Biochemist: This site on an enoyl-CoA hydratase/isomerase family protein from Caballeronia humi mixes greasy side chains with charged ones and exposed backbone. How does an 80-residue minibinder cover the nonpolar parts without stranding polar groups away from water?

The target sequence is: MSLTLEKRDGIAIVTLDRPPVNALTLALYSEIADLFENLGKELDVHCAIFTGAGNRAFCAGLDLNEFLSATPEQDPERAAIVRRTFSAVYRCPIPVIAAVNGPALGAGSVLATVCDIRIAASNARFGTPEINVGRCGGAAHHGRLIPQGALRRMYFTGEPIGAQEAFRLGLIDEVVEPEDLMTTALRLAAKIAA

The starting binder is: GIEELKDLFKAVEGMDDEDEAVAYAQEIIKIIKARLAELDDDDDDDDDDDKKEAERLRRLLAYIKAFLKNFYGIDADDNQ

The two are predicted to dock like this:
Amino acid sequence: MSLTLEKRDGIAIVTLDRPPVNALTLALYSEIADLFENLGKELDVHCAIFTGAGNRAFCAGLDLNEFLSATPEQDPERAAIVRRTFSAVYRCPIPVIAAVNGPALGAGSVLATVCDIRIAASNARFGTPEINVGRCGGAAHHGRLIPQGALRRMYFTGEPIGAQEAFRLGLIDEVVEPEDLMTTALRLAAKIAA
Amino acid sequence: GIEELKDLFKAVEGMDDEDEAVAYAQEIIKIIKARLAELDDDDDDDDDDDKKEAERLRRLLAYIKAFLKNFYGIDADDNQ
Repeated sequence: MSLTLEKRDGIAIVTLDRPPVNALTLALYSEIADLFENLGKELDVHCAIFTGAGNRAFCAGLDLNEFLSATPEQDPERAAIVRRTFSAVYRCPIPVIAAVNGPALGAGSVLATVCDIRIAASNARFGTPEINVGRCGGAAHHGRLIPQGALRRMYFTGEPIGAQEAFRLGLIDEVVEPEDLMTTALRLAAKIAA
Repeated sequence: GIEELKDLFKAVEGMDDEDEAVAYAQEIIKIIKARLAELDDDDDDDDDDDKKEAERLRRLLAYIKAFLKNFYGIDADDNQ
């Protein structure tokens, strides 16, 4: 299973688990959308944490096979799946905390951005630009959180920003050591769920 | 071809050792660049298969470069 949901004490823990780097197939995009669209129907869930499994990444973005298989004919359908997924997380009726456990690349960075709150491990990196990225709304989502100059620099250079720089720019709300990430996220979620 | 290079890079994504992963990814980049040089006839409208392969190879190259930069902090400033 590439997406898991654990519920405890009013908190939903949503884990993206697709080894080795939690890359997104189109099917996994749809699973995320379905999960977050239905999360408000859970009677005893008041806050969600969204995180990546393993120790290599939060989410590396679109799967390589999916990326290479894209054709002009499929572009509108794929874009619709991606937009639905970002909207499902962004519009989730309960608060969503991104616990960014490692690198968040492309769509992975956008998934963190569309959550309400972001806590990042000190080894996290946020890489938004791909050389040909632009059509799925990623720049607009990042533009809600960071200054235009910084955003344009990321897109023009393709350079990721580290957790401390992301905190300085306002992209994330707290930086912690990796071993403290889930404890910190759970403590905040408990306050929200209370 | 491109399927073999794709499969090689998927193996790189799974490597635990950073030095090994970077070294293999850089070798894959070298192979892609060499093949693109063989196919670099952007004005050859008579060979659609070569044009399609070159486009897919450029996309694979971009993906690998982004991976190295974002995961390992390596600027794979290749000689484009």

Structural biologist: It begins with helix 3 against the target's helical Leu64, Phe67 and Leu68 and the loops carrying Val21, Leu105 and Pro160, while helix 1 reaches Leu68 and Arg56. All structures and binding effects here come from computation, not experiment. Each variant is compared with the baseline, the best design up to that point.

Biochemist: What does N70G do, in the binder's helix 3?

Structural biologist: By the model, it makes the binder far more likely to bind, and it becomes the baseline. Asn70 rests against the target's Leu105 and Pro160, which glycine only grazes, while the binder's Tyr63 and Ala66 gain contact with target Ile131. Removing a polar side chain from a nonpolar spot may let the helix settle better.

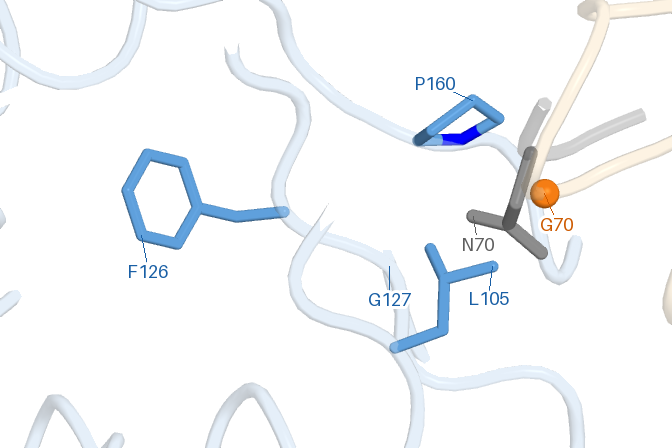
N70G near target Leu105, Phe126, Gly127 and Pro160, with the old side chain gray, the new residue orange and the target blue. Dashes in these pictures mark polar contacts in a single prediction; only those that persist from model to model count as bonds in the text.

Biochemist: And R59W, earlier in that helix?

Structural biologist: That variant is predicted to be less likely to bind, so arginine stays. Arg59 lies against target Phe67 and hydrogen-bonds to its backbone. Tryptophan keeps the packing but loses the bond, perhaps because a rigid ring cannot place a donor as a flexible chain can. The binder's Glu13 and Phe71 also lose contact with target Val21 and Arg56, respectively.

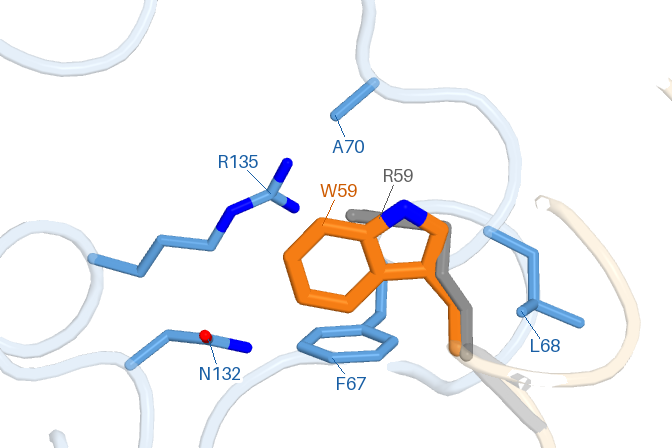
R59W with target Phe67, Leu68 and Ala70.

Biochemist: What about L60N next door?

Structural biologist: Binding becomes far less likely in the model, and leucine is kept. Leu60 sits against the target's Leu64 and Leu68, whereas the variant has no reliable placement. Asparagine is similar in size but polar, so the likely cost is burying an amide among leucines.

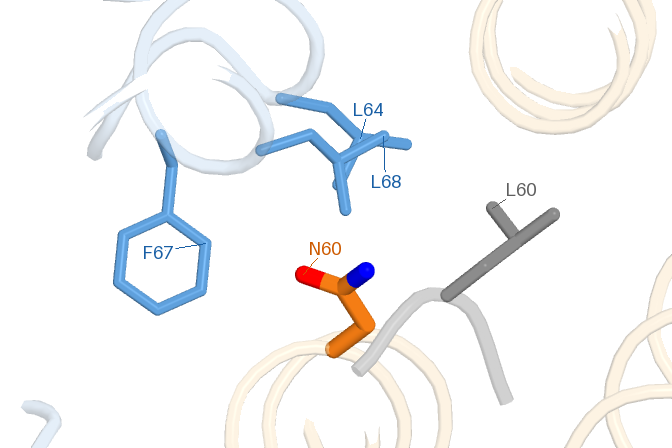
L60N with target Leu64, Phe67 and Leu68.

Biochemist: How does K69M fare, further along helix 3?

Structural biologist: The predicted chance of binding hardly moves, and the baseline stands. Lys69 hydrogen-bonds to the backbone of target Thr157 and lies along Gly158 and Glu159. Methionine gives up that bond and rests on Glu159 and Pro160, so nonpolar contact may compensate.

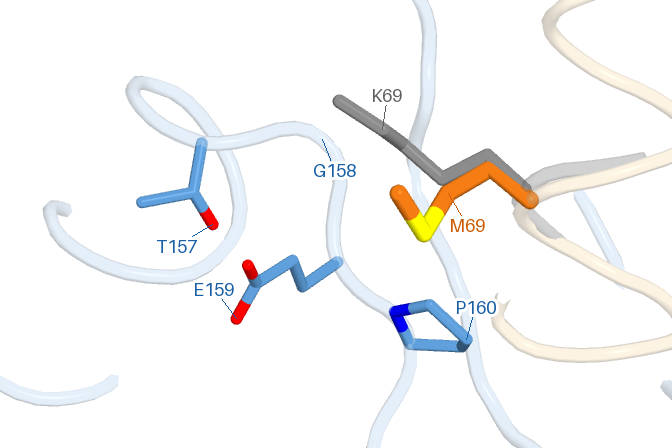
K69M with target Thr157, Gly158, Glu159 and Pro160.

Biochemist: Suppose D49E, K51R, R59K and L68E come together in helix 3.

Structural biologist: The model finds that combination far less likely to bind, and it is dropped. No dependable pose emerges. Of these binder residues, only Arg59 has steady target contact in the baseline. Putting a charge in place of the binder's Leu68 could disturb its fold, but no mutation is isolated.

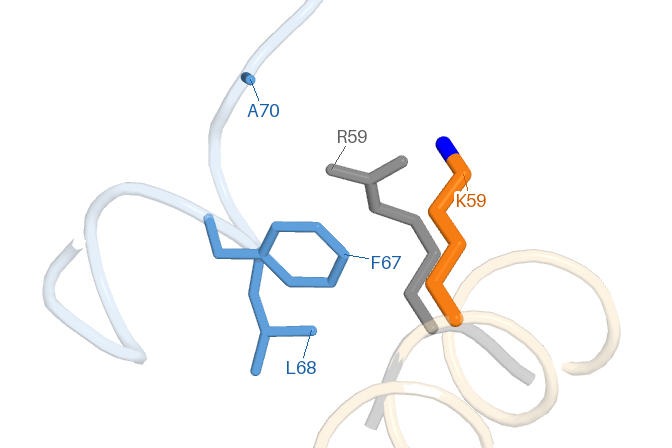
R59K with target Phe67, Leu68 and Ala70, the variant overlaid on the earlier pose.

Biochemist: And R59V, L60F, F67R and Y72D?

Structural biologist: This variant is also far less likely to bind, by the model, and is set aside. Its position on the target is uncertain. Valine cannot supply Arg59's side-chain hydrogen bond, phenylalanine adds bulk by target Leu64, and charges replace two binder aromatics that lightly touch the target. Any of these could contribute.

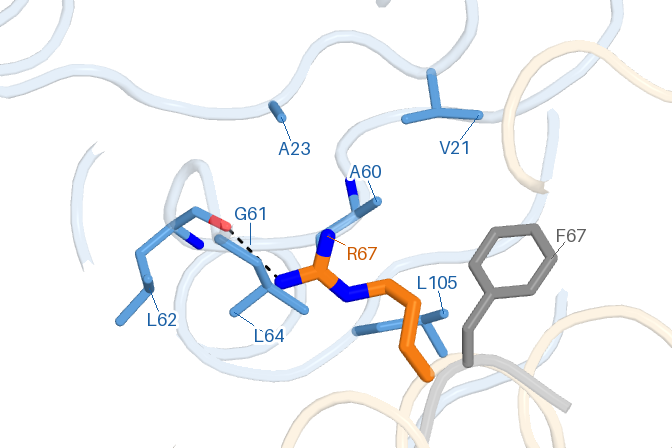
F67R with target Val21, Ala60, Leu62, Leu64 and Leu105.

Biochemist: What happens with K6I and E13Q in helix 1, plus R59K and the loop mutation G73D?

Structural biologist: Together they make binding more likely in the model, and all four enter the baseline. Ile6 keeps contact with target Leu68 but gives up lysine's contacts with Leu64 and Asn65. Gln13, like glutamate, touches Val21 and bonds to Arg56 through its backbone. Lys59 hydrogen-bonds to the backbone of target Phe67 and Ala70 and lies against Phe67 and Leu68, which binder Leu60 stops touching. Asp73 rests on Pro160, where glycine only brushed it.

The credit cannot be divided, though Lys59 is evidently compatible with this site despite its presence in an earlier unfavorable combination.

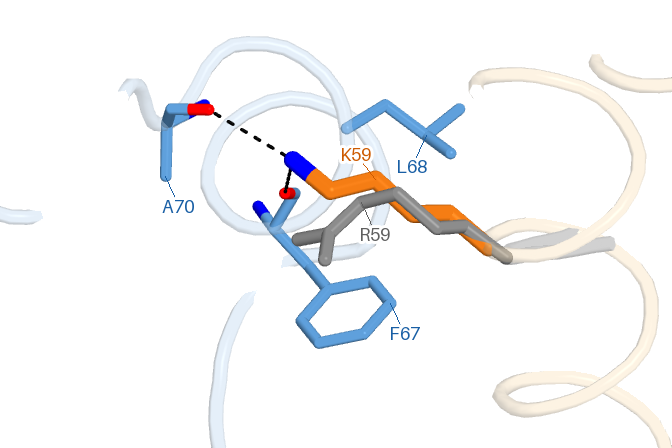
R59K with target Phe67, Leu68 and Ala70.

Biochemist: What does F71M do in helix 3?

Structural biologist: It is about as likely to bind as the baseline, by the model, and phenylalanine stays. The ring spans target Val21, Arg56, Ala57, Pro103 and Leu105. Methionine keeps only Pro103 and Leu105, and binder Lys69 loses its bond to Thr157. Covering that nonpolar pair may be enough.

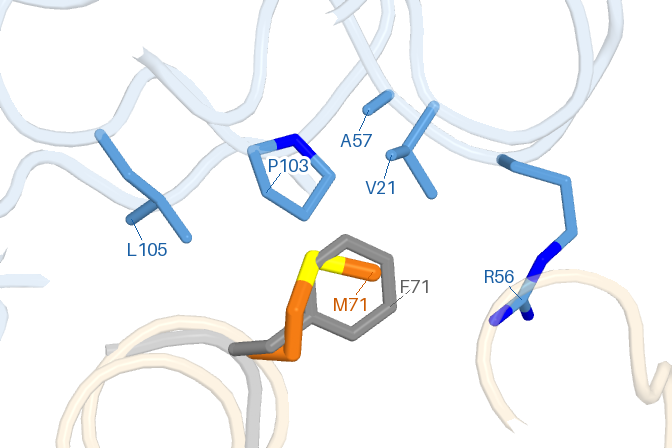
F71M with target Val21, Arg56, Ala57, Pro103 and Leu105.

Biochemist: And returning to binder position 70 with G70Y?

Structural biologist: Predicted binding becomes less likely, so glycine remains. Tyrosine makes much more contact, lying against target Leu105, Gly127, Pro129, Gly158 and Pro160 and hydrogen-bonding with Arg125 and Gly158. Binder Asp73 gains a salt bridge to Arg125 but leaves Pro160, while Lys69 slips off Gly158 and Phe71 off Arg56. Since asparagine also does worse than glycine, I infer that bulk here interferes with the seating of the helix, whatever contacts it adds.

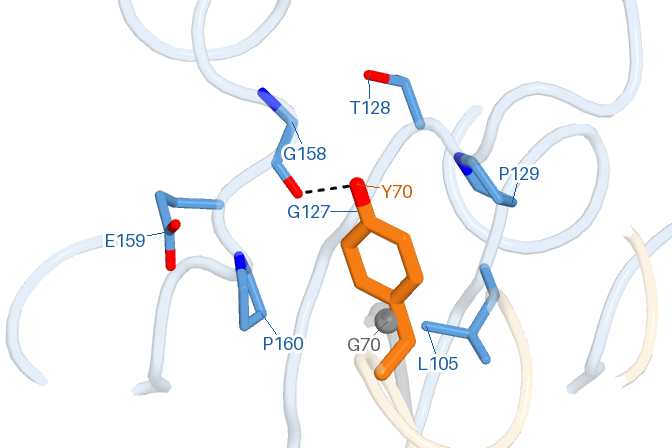
G70Y with target Leu105, Gly127, Pro129, Gly158 and Pro160.

Biochemist: Does K69M behave differently on the current baseline?

Structural biologist: Again the model makes it neither more nor less likely to bind, and lysine is retained. Methionine lies along target Gly158, Glu159 and Pro160, without the bond to Thr157. The same result in two backgrounds suggests that a long chain serves here with or without a charge.

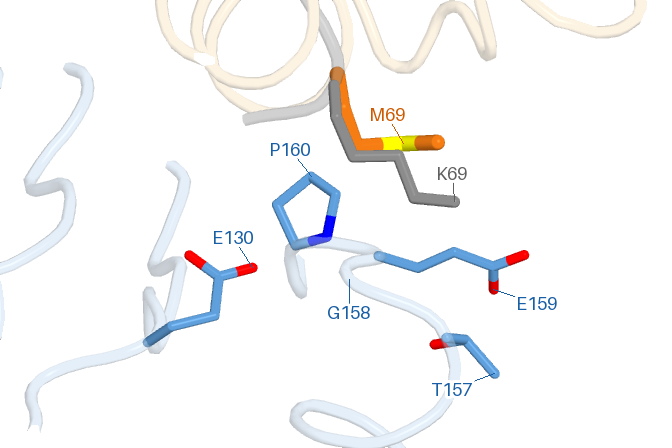
K69M with target Thr157, Gly158, Glu159 and Pro160.

Biochemist: What about Q80N, at the binder's C-terminus?

Structural biologist: The predicted likelihood of binding is essentially unchanged, and so is the baseline. Neither amide has lasting contact with the target, so shortening the side chain presumably matters little.

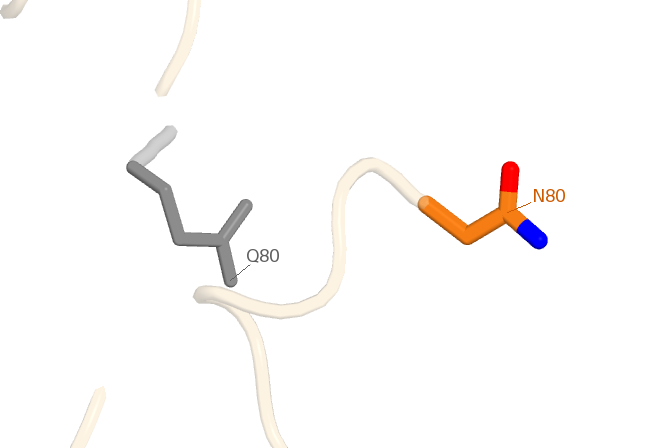
Q80N, with the old binder overlaid on the new pose and no target residue close enough to draw.

Biochemist: How about M15E, L60E, Y63F and Y72R together?

Structural biologist: They leave the binder far less likely to bind, by the model, and none is kept. There is no trustworthy pose. Glu60 would put a charge against target Leu64, and Phe63 lacks the hydroxyl with which Tyr63 bonds to the backbone of Leu62 and Leu64. The binder's Met15 and Tyr72, both hydrogen-bonded to target Arg56, change too. The result echoes L60N, but the causes cannot be separated.

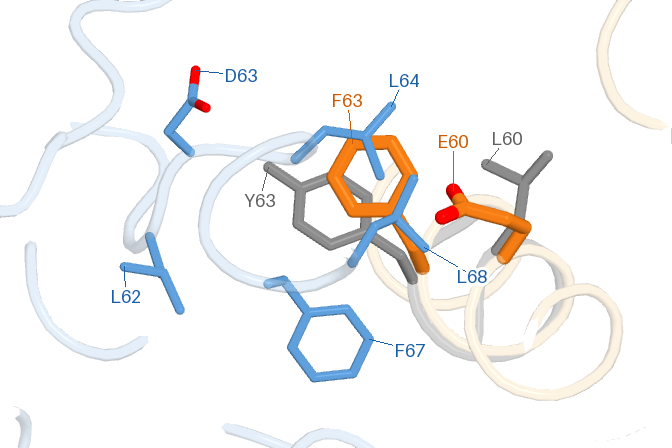
Y63F and L60E with target Leu62, Asp63, Leu64, Phe67 and Leu68, the variant overlaid on the earlier pose.

Biochemist: And D16Q, in the loop after helix 1?

Structural biologist: Binding is about equally likely in the model, so aspartate stays. Its salt bridge with target Arg56 gives way to a glutamine hydrogen bond with Asn55, and binder Lys69 loses its bond to Thr157. Surface salt bridges compete with water, which may explain why this one is replaceable.

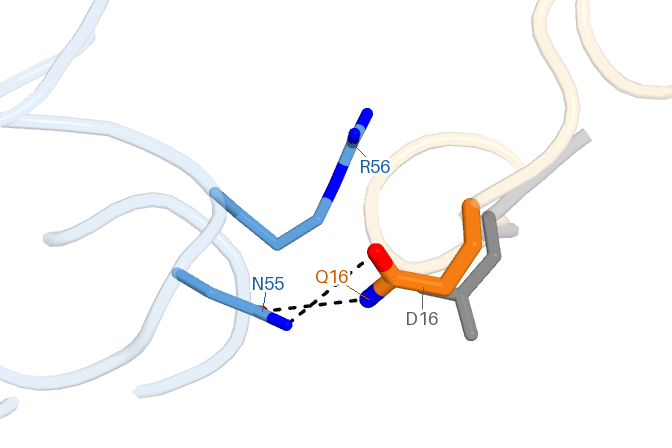
D16Q with target Asn55 and Arg56.

Biochemist: What does F67Y do in the binder's helix 3?

Structural biologist: The model sees no real shift in how likely it is to bind, and the baseline holds. Phenylalanine touches target Val21, whereas tyrosine hydrogen-bonds to Arg56, and binder Phe71 picks up Ala60. This looks like an even trade of nonpolar for polar contact.

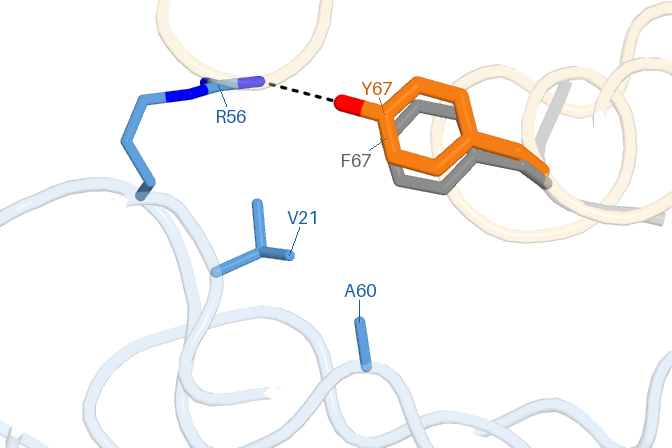
F67Y with target Val21, Arg56 and Ala60.

Biochemist: Take Q13N, K59E, A62V and F67L as a group.

Structural biologist: That group is predicted to be far less likely to bind and is not adopted. The variant cannot be placed with confidence. Glutamate cannot donate Lys59's hydrogen bonds and would face backbone oxygens with a negative charge. Binder residues 13 and 67 both shrink beside target Val21, while Ala62 has no steady contact to lose. I suspect position 59, but it isn't isolated.

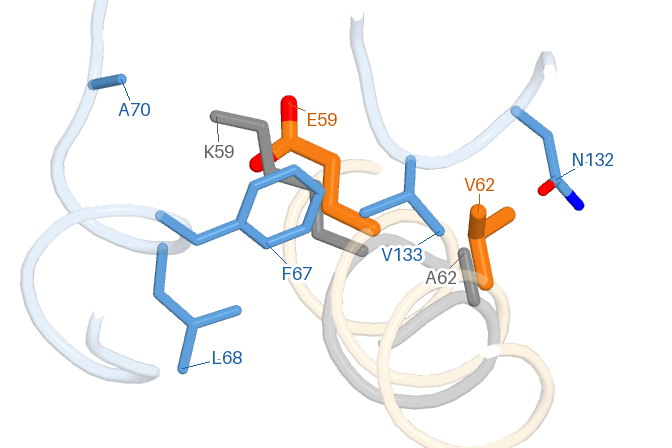
K59E and A62V with target Phe67, Leu68 and Ala70, the variant overlaid on the earlier pose.

Biochemist: And G14Q, K59P, A62D and A66L?

Structural biologist: By the model, this variant is less likely to bind, so the baseline is kept. Gln14 gains packing against target Pro20, but Pro59 only skims Phe67 and Leu68, without lysine's hydrogen bonds, and may distort the helix. Binder positions 62 and 66 have no steady contact before or after, and Tyr72 loses its bond to target Arg56. Again the blame cannot be assigned to one mutation.

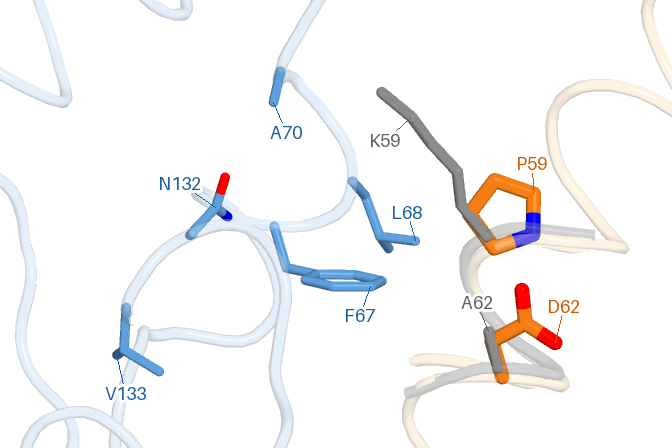
K59P and A62D with target Phe67, Leu68 and Ala70.

Biochemist: What about Y72W, at the end of helix 3?

Structural biologist: It leaves the modelled chance of binding about level, and tyrosine stays. Tyr72 hydrogen-bonds to target Arg56 and, through its backbone, to Arg125, while tryptophan just brushes Arg125. A backbone bond to Arg56 also moves from binder Gln13 to Gly14. The contacts don't explain why the losses cost so little.

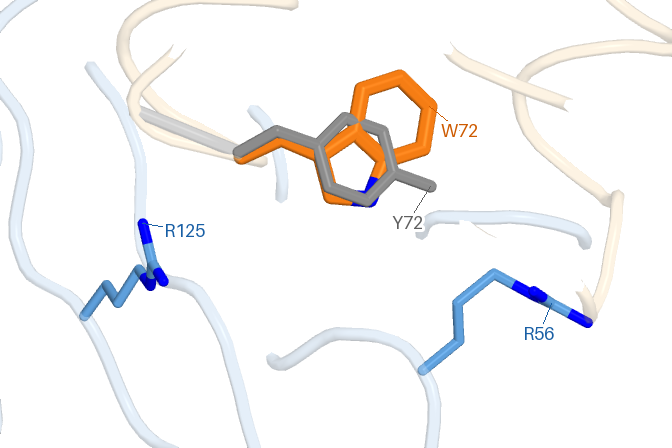
Y72W with target Arg56 and Arg125.

Biochemist: Which design comes out best overall?

Structural biologist: The one carrying N70G, K6I, E13Q, R59K and G73D. It has a confidently predicted interface and, by the model, is far more likely to bind than the start.

Its sequence is: GIEELIDLFKAVQGMDDEDEAVAYAQEIIKIIKARLAELDDDDDDDDDDDKKEAERLRKLLAYIKAFLKGFYDIDADDNQ

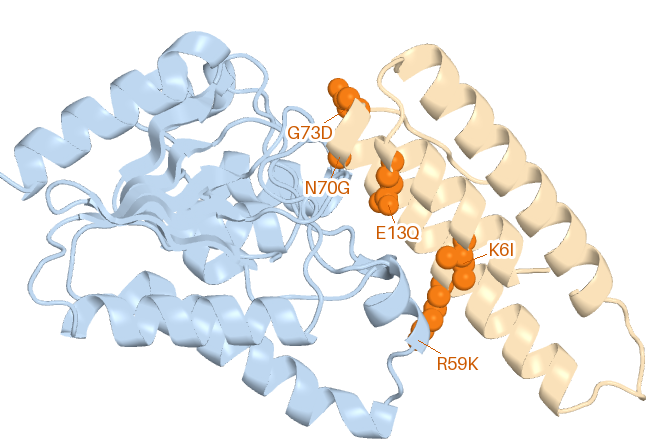
The whole final complex, with the target pale blue, the binder pale orange and side chains that differ from the start as orange spheres.

Biochemist: So what does this target want from a binder?

Structural biologist: The predictions favor a helix with leucine at position 60 against target Leu64, lysine or arginine at 59 to reach the backbone of target Phe67, and glycine at 70, near Leu105 and Pro160. Binder Tyr63 both packs and bonds to target backbone, though it is never changed alone. Position 71 takes phenylalanine or methionine over Pro103 and Leu105. Ile6, Gln13, Lys59 and Asp73 are favored as a set.

There is latitude at binder positions 16, 67, 69 and 72, where individual polar contacts can be traded. The predictions argue against a polar residue at 60, bulk at 70 and losing the flexible hydrogen-bond donor at 59, and they do not reward added contact for its own sake.